Mutating a nanobody against a Nif11-like leader peptide

The starting design was a nanobody (VHH) of 125 residues, and it had no well-defined position on its target, a Nif11-like leader peptide family natural product from Eubacteriales. The target sequence may represent just one domain. All structures and binding effects described here were computed, and however plausible, they remain unmeasured predictions.

Target sequence: MATKEETKKIALKAIEDDAFRAELEKDPAKAASSIGITLSAEDVEAIKNQVESAKSAGSRESKSIFFI

Starting nanobody: QVQLVESGGGSVQAGGSLRLSCAASGTKFPLYAMGWFRQAPGKEREGVAALHLQFGFTYYADSVKGRFTVSLDNAKNTVYLQMNSLKPEDTALYYCAAGQGNPDSPGPFGYIIYWGQGTQVTVSA

A model of the two together, with the target as the first chain:
């Protein structure tokens, strides 16, 4: 499981950097690794589930502060 | 199920102030985050301000920093958005949102997100 500090880094980066957010949605493990964070399999699945839920809700998540 | 009830929207002239409220009910605890989003006509919905209770930080969009303040009254499970120095470009439908921990997806990324119905804010030049 990502630590509290690691989770915060991912969330803030995703908010401020659209390219990072797009990569996080596409490949969470790769995106996290690019900023020095190794996600657990559980963390990766949780992020994927949030992304799929957001897609089902339409485009409202495209510029959201989606950090899970 | 969490229910979010927004209030405080309305019309105001530029330079004015409004305070939005969002009361959360139907939840025991914990809520991991509460915040505000807005959507103006012809634009995508965007995050405005949030309290990230799980992480202990506060978020503000650059366009509202120094003018808007998000706060929480724990006793009432109510999040507020104080909006000062309002501009016509702040005109939008404002939504409250809350994130609750999801027992089926434990860990820091396992949220269930609930949305309010929105409250209109209109700022006249």
């Amino acid at each position: 499981m990502a630590t509290k500090e690691e989770t915060k880094k991912i969330a803030l980066k995703a908010i401020e950097d659209d390219a990072f957010r797009a990569e996080l949605e596409k490949d969470p493990a790769k995106a996290a690794s690019s900023i020095g964070i190794t996600l657990s399999a559980e963390d990766v699945e949780a992020i994927k589930n949030q992304v799929e839920s957001a897609k089902s809700a339409g485009s409202r998540e495209s510029k959201s502060i989606f950090f899970i | 199920q969490v229910q979010l009830v927004e209030s405080g929207g309305g019309s105001v002239q530029a330079g004015g102030s409004l305070r939005l409220s969002c009361a959360a009910s139907g939840t025991k605890f914990p809520l991991y985050a509460m915040g505000w989003f807005r959507q103006a006509p012809g634009k995508e919905r965007e995050g405005v301000a949030a309290l990230h209770l799980q992480f202990g930080f506060t978020y503000y969009a650059d366009s509202v920093k120094g003018r808007f303040t998000v706060s929480l009254d724990n006793a009432k499970n109510t999040v507020y958005l104080q909006m000062n120095s309002l501009k016509p470009e702040d005109t939008a439908l404002y939504y409250c949102a809350a994130g609750q921990g999801n027992p089926d997806s434990p860990g820091p990324f396992g949220y269930i997100i609930y949305w309010g119905q929105g409250t209109q804010v209109t700022v006249s030049a």

Residues are numbered sequentially along each chain, without an antibody numbering scheme. Each variant was built on and compared with the template, meaning the best design up to that point.

The first variant combined H52R and F55G in CDR2 with S105T and I113L in CDR3, and it ranked worse than the starting design. Neither molecule could be placed reliably on the target, so no contact explained the decline. The mutations were dropped.

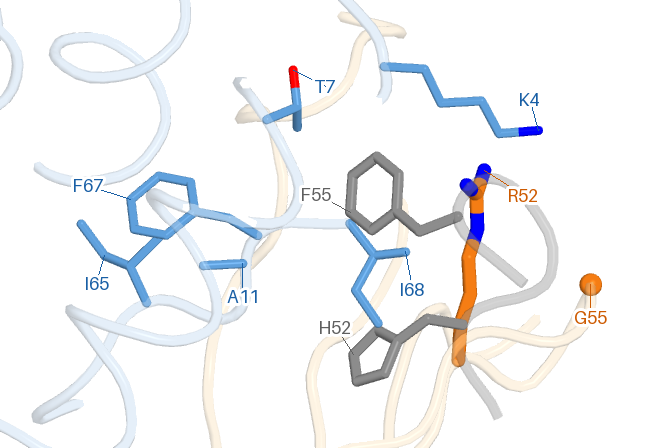
H52R and F55G near the target's Lys4, Thr7, Ala11, Ile65, Phe67 and Ile68, with old side chains in gray, new ones in orange and target residues in blue. Here and below, any dashes link polar atoms that lie close in one sampled model; some don't hold up in repeat predictions, and the text doesn't count them.

K28T, in CDR1, left the ranking about the same. Replacing a long, positively charged side chain with a small polar one still gave no dependable binding orientation, and Lys28 was kept.

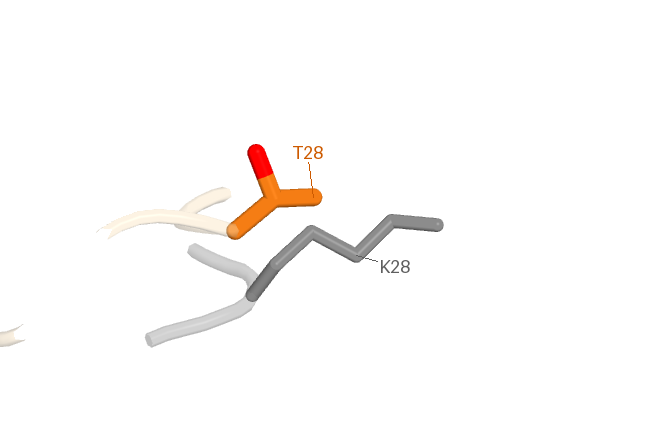
K28T, with no target residue close enough to be drawn.

The CDR3 pair G107F and F109D ranked worse. It added an aromatic ring at one position and exchanged a ring for a carboxylate at the other, but with the placement still uncertain, the loss had no structural explanation. The starting design remained the template.

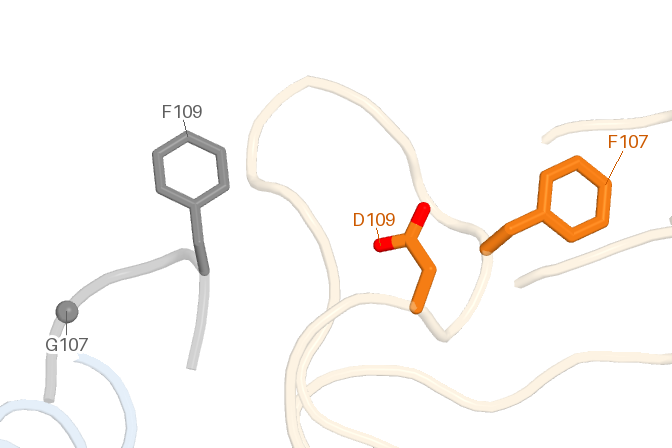
F109D and G107F, with the old binder laid onto the new pose and no target residue in range.

A variant carrying H52N in CDR2 and G99K and P108L in CDR3 was predicted to bind more tightly, and it became the template. The nanobody now settled into a defined position. Lys99 lay against the target's terminal residue, Ile68, and hydrogen-bonded to its backbone, while Asn52 only grazed that residue. Leu108 packed on Lys4 and Thr7 in the target's first helix. Holding both ends of the target chain may have fixed the orientation, although no single mutation could be credited.

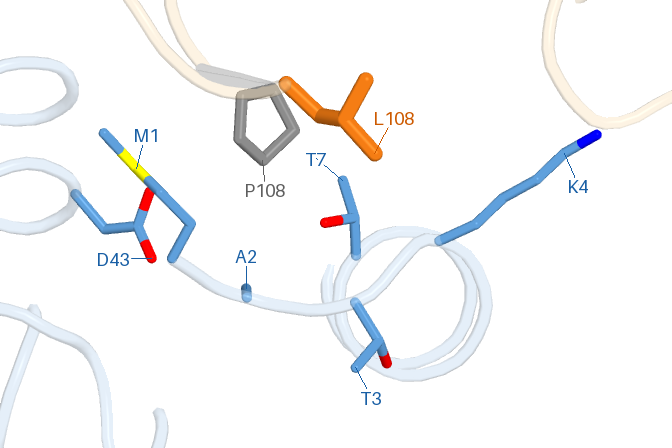
P108L beside the target's Met1, Ala2, Thr3, Lys4, Thr7 and Asp43.

With F55L in CDR2 and G107S in CDR3, the design ranked far better, and both mutations were carried forward. Phe55 had spread across the target's Lys4, Thr7, Lys8 and Ala11. The smaller Leu55 covered only Thr7 and Lys8, and the nanobody's nearby Phe57 gained packing on Lys8 and Ala11. Gly107 had merely brushed the target's Met1, whereas Ser107 rested on Glu42 and Asp43 and hydrogen-bonded to Asp43. A small hydroxyl side chain plausibly suited this acidic patch. At the target's Gln50, Lys99 gained a hydrogen bond, while Phe109 and Tyr111 lost backbone hydrogen bonds and Tyr111 lost its packing. The gain could not be divided between the two mutations.

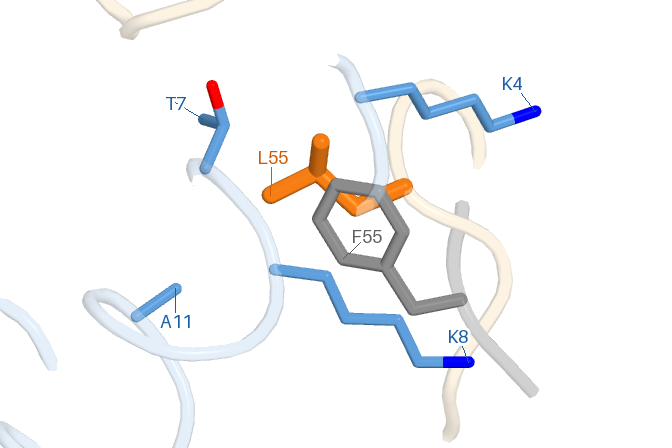
F55L beside the target's Lys4, Thr7, Lys8 and Ala11.

A97R, at the base of CDR3, ranked better and entered the template. Alanine had scarcely reached the target's Ile68, but arginine hydrogen-bonded to the backbone of Ile65. Its long side chain ends in hydrogen-bond donors, which probably suited the exposed carbonyl oxygens at the end of the target chain. The framework residue Arg45 also gained packing on Ile65, and Tyr111 recovered its backbone bond to the target's Gln50, though some packing by the nanobody's Phe37, Ala50 and Phe57 was lost.

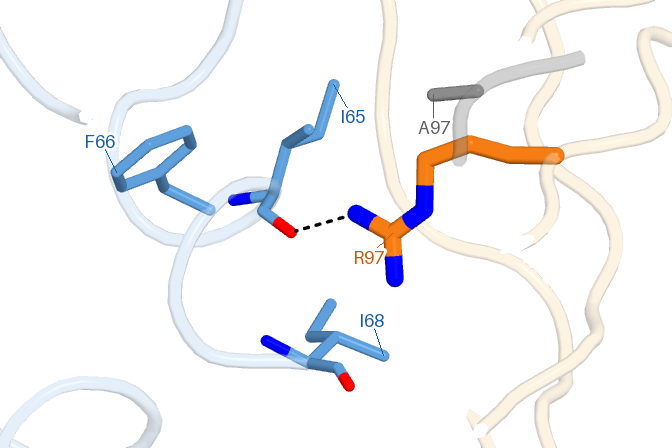
A97R beside the target's Ile65, Phe66 and Ile68.

Predicted binding tightened when Y32R and M34L in CDR1, Q54A in CDR2 and G110A in CDR3 were made together, and all four were kept. Positions 32 and 34 had no persistent target contact before or after. Position 54 lost a backbone hydrogen bond to the target's Lys4, and Ala110, like the glycine before it, lay only at the fringe of the target's Ala46. The contacts did not explain the gain, which may have come from changes in loop shape or stiffness.

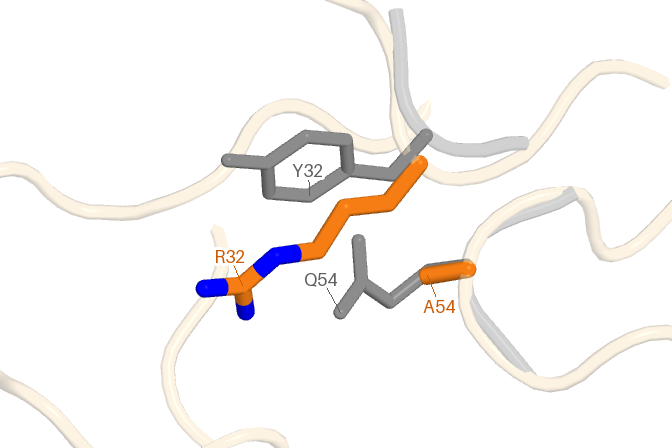
Q54A and Y32R, with no target residue close enough to be drawn.

P106S and Y111L, both in CDR3, ranked about level with the template and were not adopted. Position 106 traded packing on the target's Met1 for a backbone hydrogen bond to Glu42, which the nanobody's Ser105 and Ser107 also engaged. Leu111 kept the backbone bond to the target's Gln50 but lost tyrosine's packing there and its hydrogen bond to the Phe66 backbone. These changes either cancelled or mattered little.

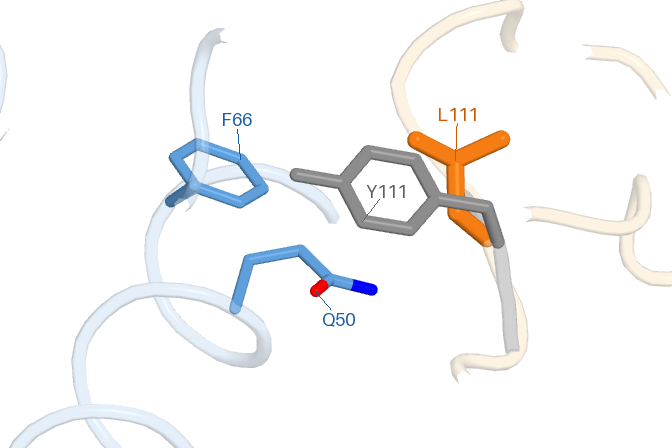
Y111L beside the target's Gln50 and Phe66.

The CDR2 mutation Y59D was predicted to bind far more weakly and was discarded. Tyr59 had packed on the target's Ile15 and Ile68, linking the first helix to the tail. Asp59 reached only Ile68, and the framework residues Phe37 and Glu44 lost packing on the target's Ile68 and Glu61, respectively. New backbone hydrogen bonds from CDR2 did not compensate. The likely cost lay in removing a broad ring and putting a charge, which prefers water, beside hydrocarbon side chains.

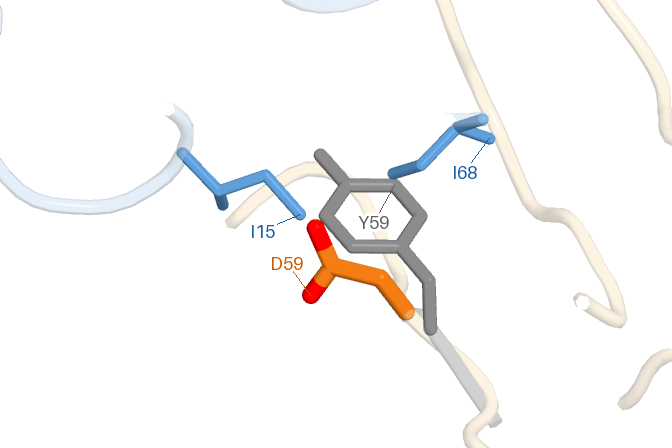
Y59D beside the target's Ile15 and Ile68.

Made alone, Y111L had no appreciable effect on the ranking. Leucine again preserved the backbone hydrogen bond to the target's Gln50 while giving up the packing on Gln50 and the bond to Phe66. Tyr111 stayed, but its side-chain contacts appeared dispensable. A visible contact need not contribute much.

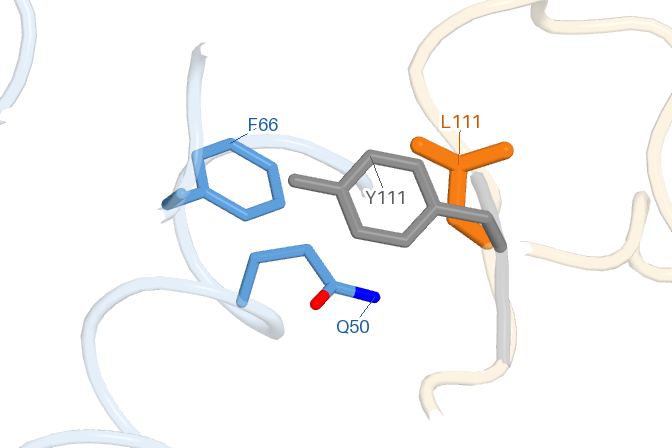
Y111L with the target's Gln50 and Phe66.

The ranking was similarly unmoved by N102V in CDR3. Neither the polar asparagine nor the hydrophobic valine made lasting contact with the target, which probably explained the tolerance. The template was unchanged.

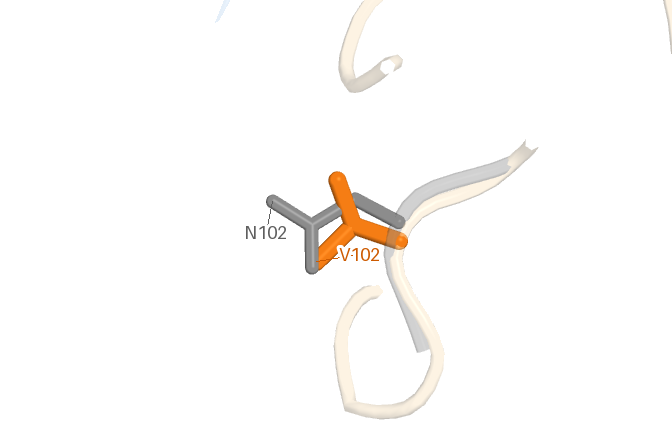
N102V, with no target residue in range.

G101A, one position earlier, also ranked about the same and was set aside. Neither residue engaged the target consistently, and the loop seemed able to accommodate the added methyl group.

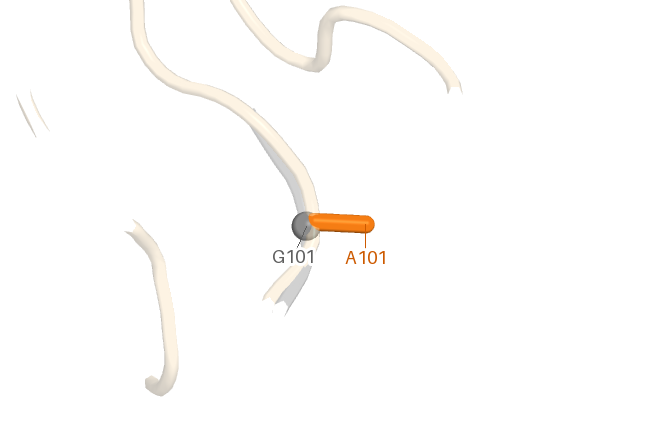
G101A, with no target residue close enough to be drawn.

Combining R97N, S107P, F109P and I113P in CDR3 gave a variant that ranked far worse and was rejected. It no longer had a reliable position on the target. In the template, Arg97 had bonded to the backbone of the target's Ile65 and Ile68, Ser107 had bonded to Asp43, and Ile113 had just skimmed Gln50. Phe109 had nestled among the target's Thr7, Ile10, Leu39, Asp43 and Ile47, a largely hydrophobic site between helices. Proline restricts the backbone and cannot donate a backbone hydrogen bond, so three new prolines may have distorted the loop in addition to removing these contacts. The individual costs were unknown.

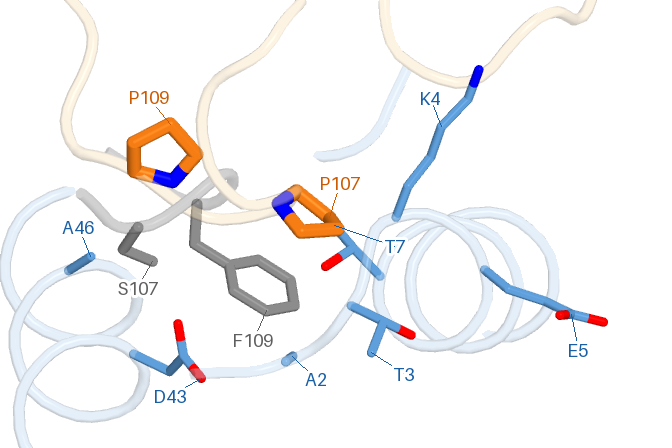
F109P and S107P, with the variant laid onto the earlier design's pose, near the target's Ala2, Thr3, Lys4, Glu5, Thr7, Asp43 and Ala46.

G56D in CDR2, paired with R97A in CDR3, weakened the predicted binding, and neither was kept. Asp56 preserved glycine's backbone hydrogen bond to the target's Lys8 and added packing and a salt bridge with Lys4. Ala97, however, lost arginine's bonds to the target's tail, and Tyr59 slipped off Ile68. The salt bridge was not enough to offset the other changes, though the pairing left its own worth unclear.

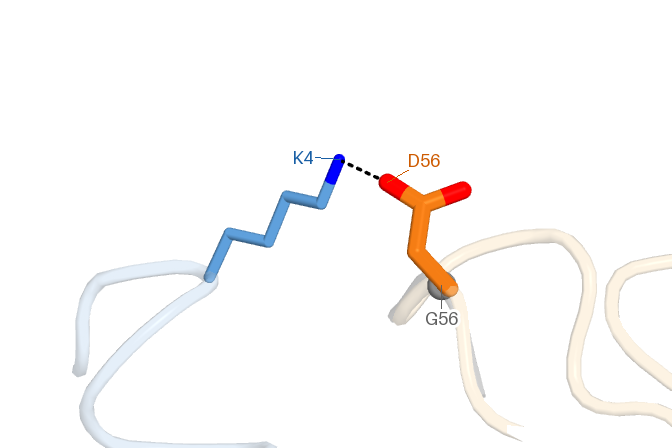
G56D beside the target's Lys4.

A variant with G56S in CDR2 and L108D, F109W and Y111F in CDR3 ranked worse and was not retained. Ser56 maintained the backbone bond to the target's Lys8. Asp108 formed a salt bridge with Lys4 but lost leucine's packing on Thr7. The larger Trp109 gained the target's Ala11, Ala46 and Phe67 and a backbone bond to Gln50, but no longer touched Leu39. Phe111, lacking a hydroxyl, packed on the target's Phe66 instead of bonding to it. Tryptophan may have fitted less well, or aspartate may have been costly to shield from water, but neither was tested alone.

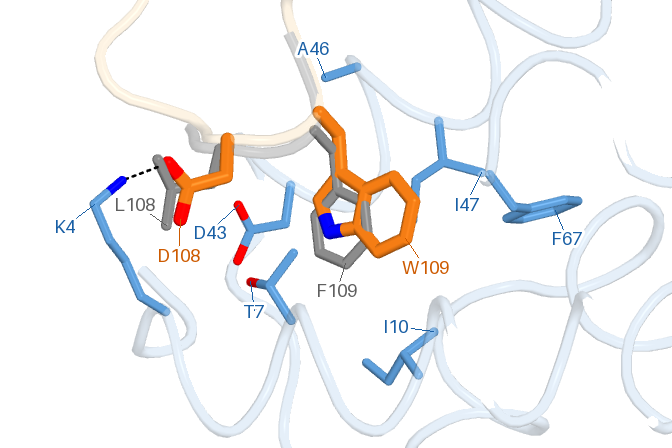
F109W and L108D among the target's Lys4, Thr7, Ile10, Asp43, Ala46, Ile47 and Phe67.

The reversion R97A by itself was predicted to bind more weakly, so Arg97 stayed. Alanine could not make the hydrogen bonds to the backbone of the target's Ile65 and Ile68. Lys99 also lost its bond to the target's Phe66, Tyr59 left Ile68, and Phe37 shifted from Ile65 to Ser64 and Phe67. Arginine thus seemed to hold the tail in place for other residues, and its removal could have accounted for the decline seen alongside G56D.

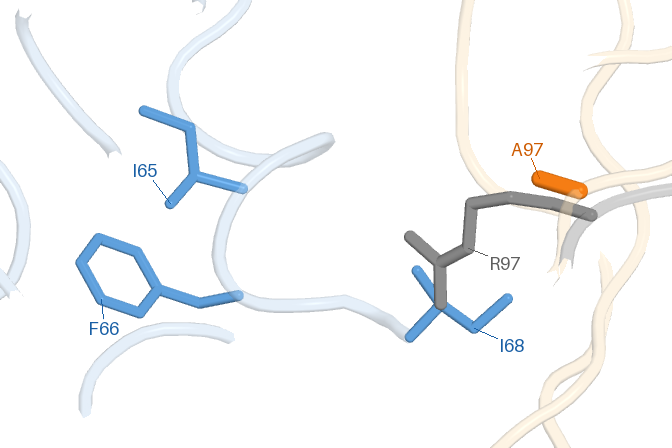
R97A beside the target's Ile65, Phe66 and Ile68.

I112T in CDR3 ranked essentially the same as the template and was passed over. Neither side chain had a stable target contact, and new packing of the framework's Arg45 on the target's Glu61 brought no evident benefit.

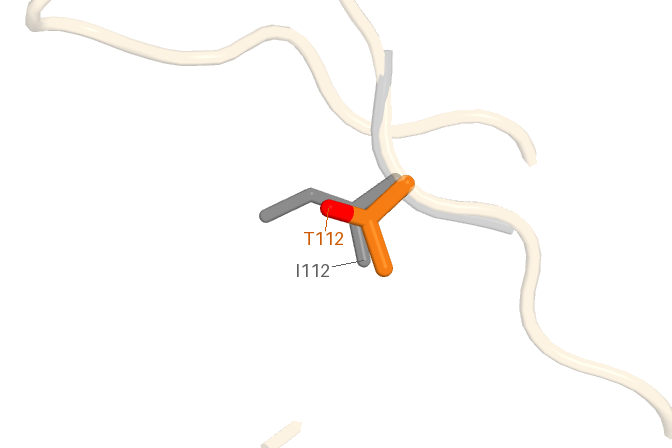
I112T, with no target residue in range.

N52G in CDR2 ranked worse, and asparagine was retained. Asn52 had only lightly touched the target's Phe67 and Ile68, and glycine still grazed Ile68. Elsewhere, however, Arg97 lost its bond to the target's Ile65, Phe37 left Ile68 and Glu44 left Glu61, despite some new CDR2 contacts. Asn52 may therefore have acted indirectly, supporting a loop shape that the more flexible glycine maintained less well.

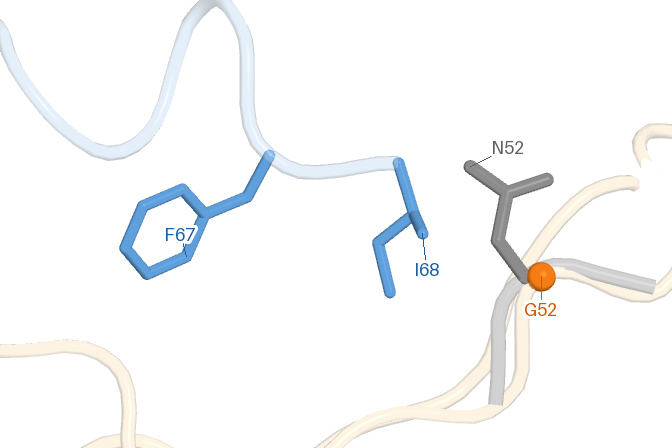
N52G beside the target's Phe67 and Ile68.

Together, N102V and Y111L made no clear difference to predicted binding. Val102 stayed clear of the target, Leu111 kept only its backbone bond to the target's Gln50, and Phe57 gained packing on the target's Ala11. Two individually neutral mutations remained neutral in combination, and the template stood.

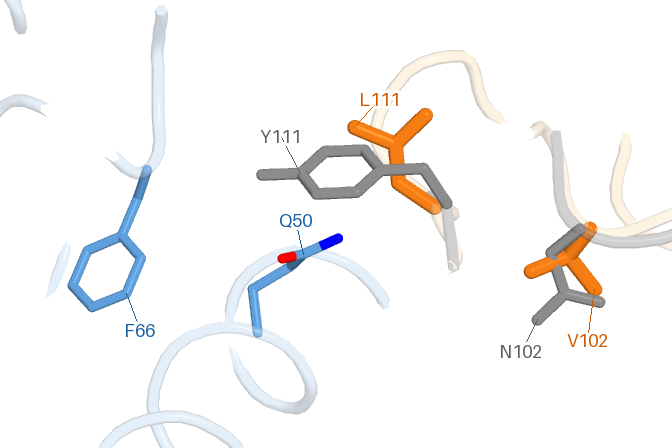
Y111L and N102V, with the target's Gln50 and Phe66.

The best design overall carried Y32R, M34L, H52N, Q54A, F55L, A97R, G99K, G107S, P108L and G110A. It ranked far better than the starting design and had a confidently predicted interface.

Final nanobody: QVQLVESGGGSVQAGGSLRLSCAASGTKFPLRALGWFRQAPGKEREGVAALNLALGFTYYADSVKGRFTVSLDNAKNTVYLQMNSLKPEDTALYYCRAKQGNPDSPSLFAYIIYWGQGTQVTVSA

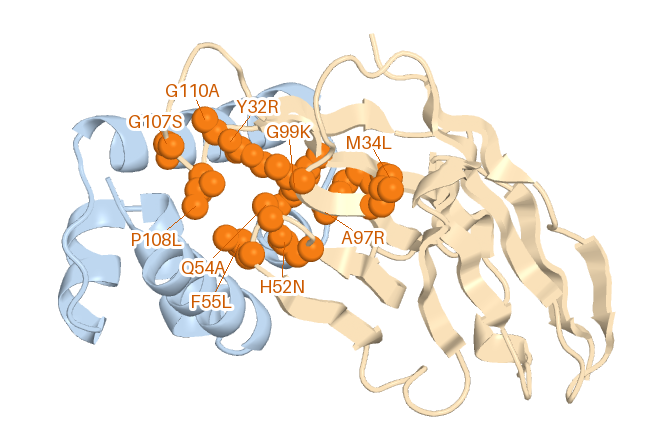
The whole final complex, with the target in pale blue, the nanobody in pale orange and side chains that differ from the start as orange spheres.

The predictions favored a binder that gripped the target's tail and helices together. At the tail, they favored long hydrogen-bond donors, Arg97 and Lys99, reaching the backbone of the target's Ile65, Phe66 and Ile68. The framework contributed too: Phe37 and Trp115 packed on the tail's isoleucines, while Glu44 and Arg45 bonded to the backbone of the target's Ser62. The aromatic Tyr59 bridged the target's Ile15 and Ile68, with Asn52 in apparent support. Single mutations gave the clearest evidence for positions 52, 59 and 97.

On the helices, the favored design laid hydrophobic Leu55, Phe57 and Leu108 along the target's Lys4, Thr7, Lys8, Leu12 and Ile15, seated Phe109 among Ile10, Leu39 and Ile47, and offered the small polar Ser107 to Asp43. These preferences were less firmly established, since the residues were changed only in groups or not at all. Positions 28, 101, 102, 111 and 112 tolerated the substitutions tried, though position 28 was tested before any pose emerged. The predictions argued against aspartate at 59, alanine at 97, glycine at 52 and the proline-rich CDR3 combination, and neither variant that gained a salt bridge to the target's Lys4 came out ahead.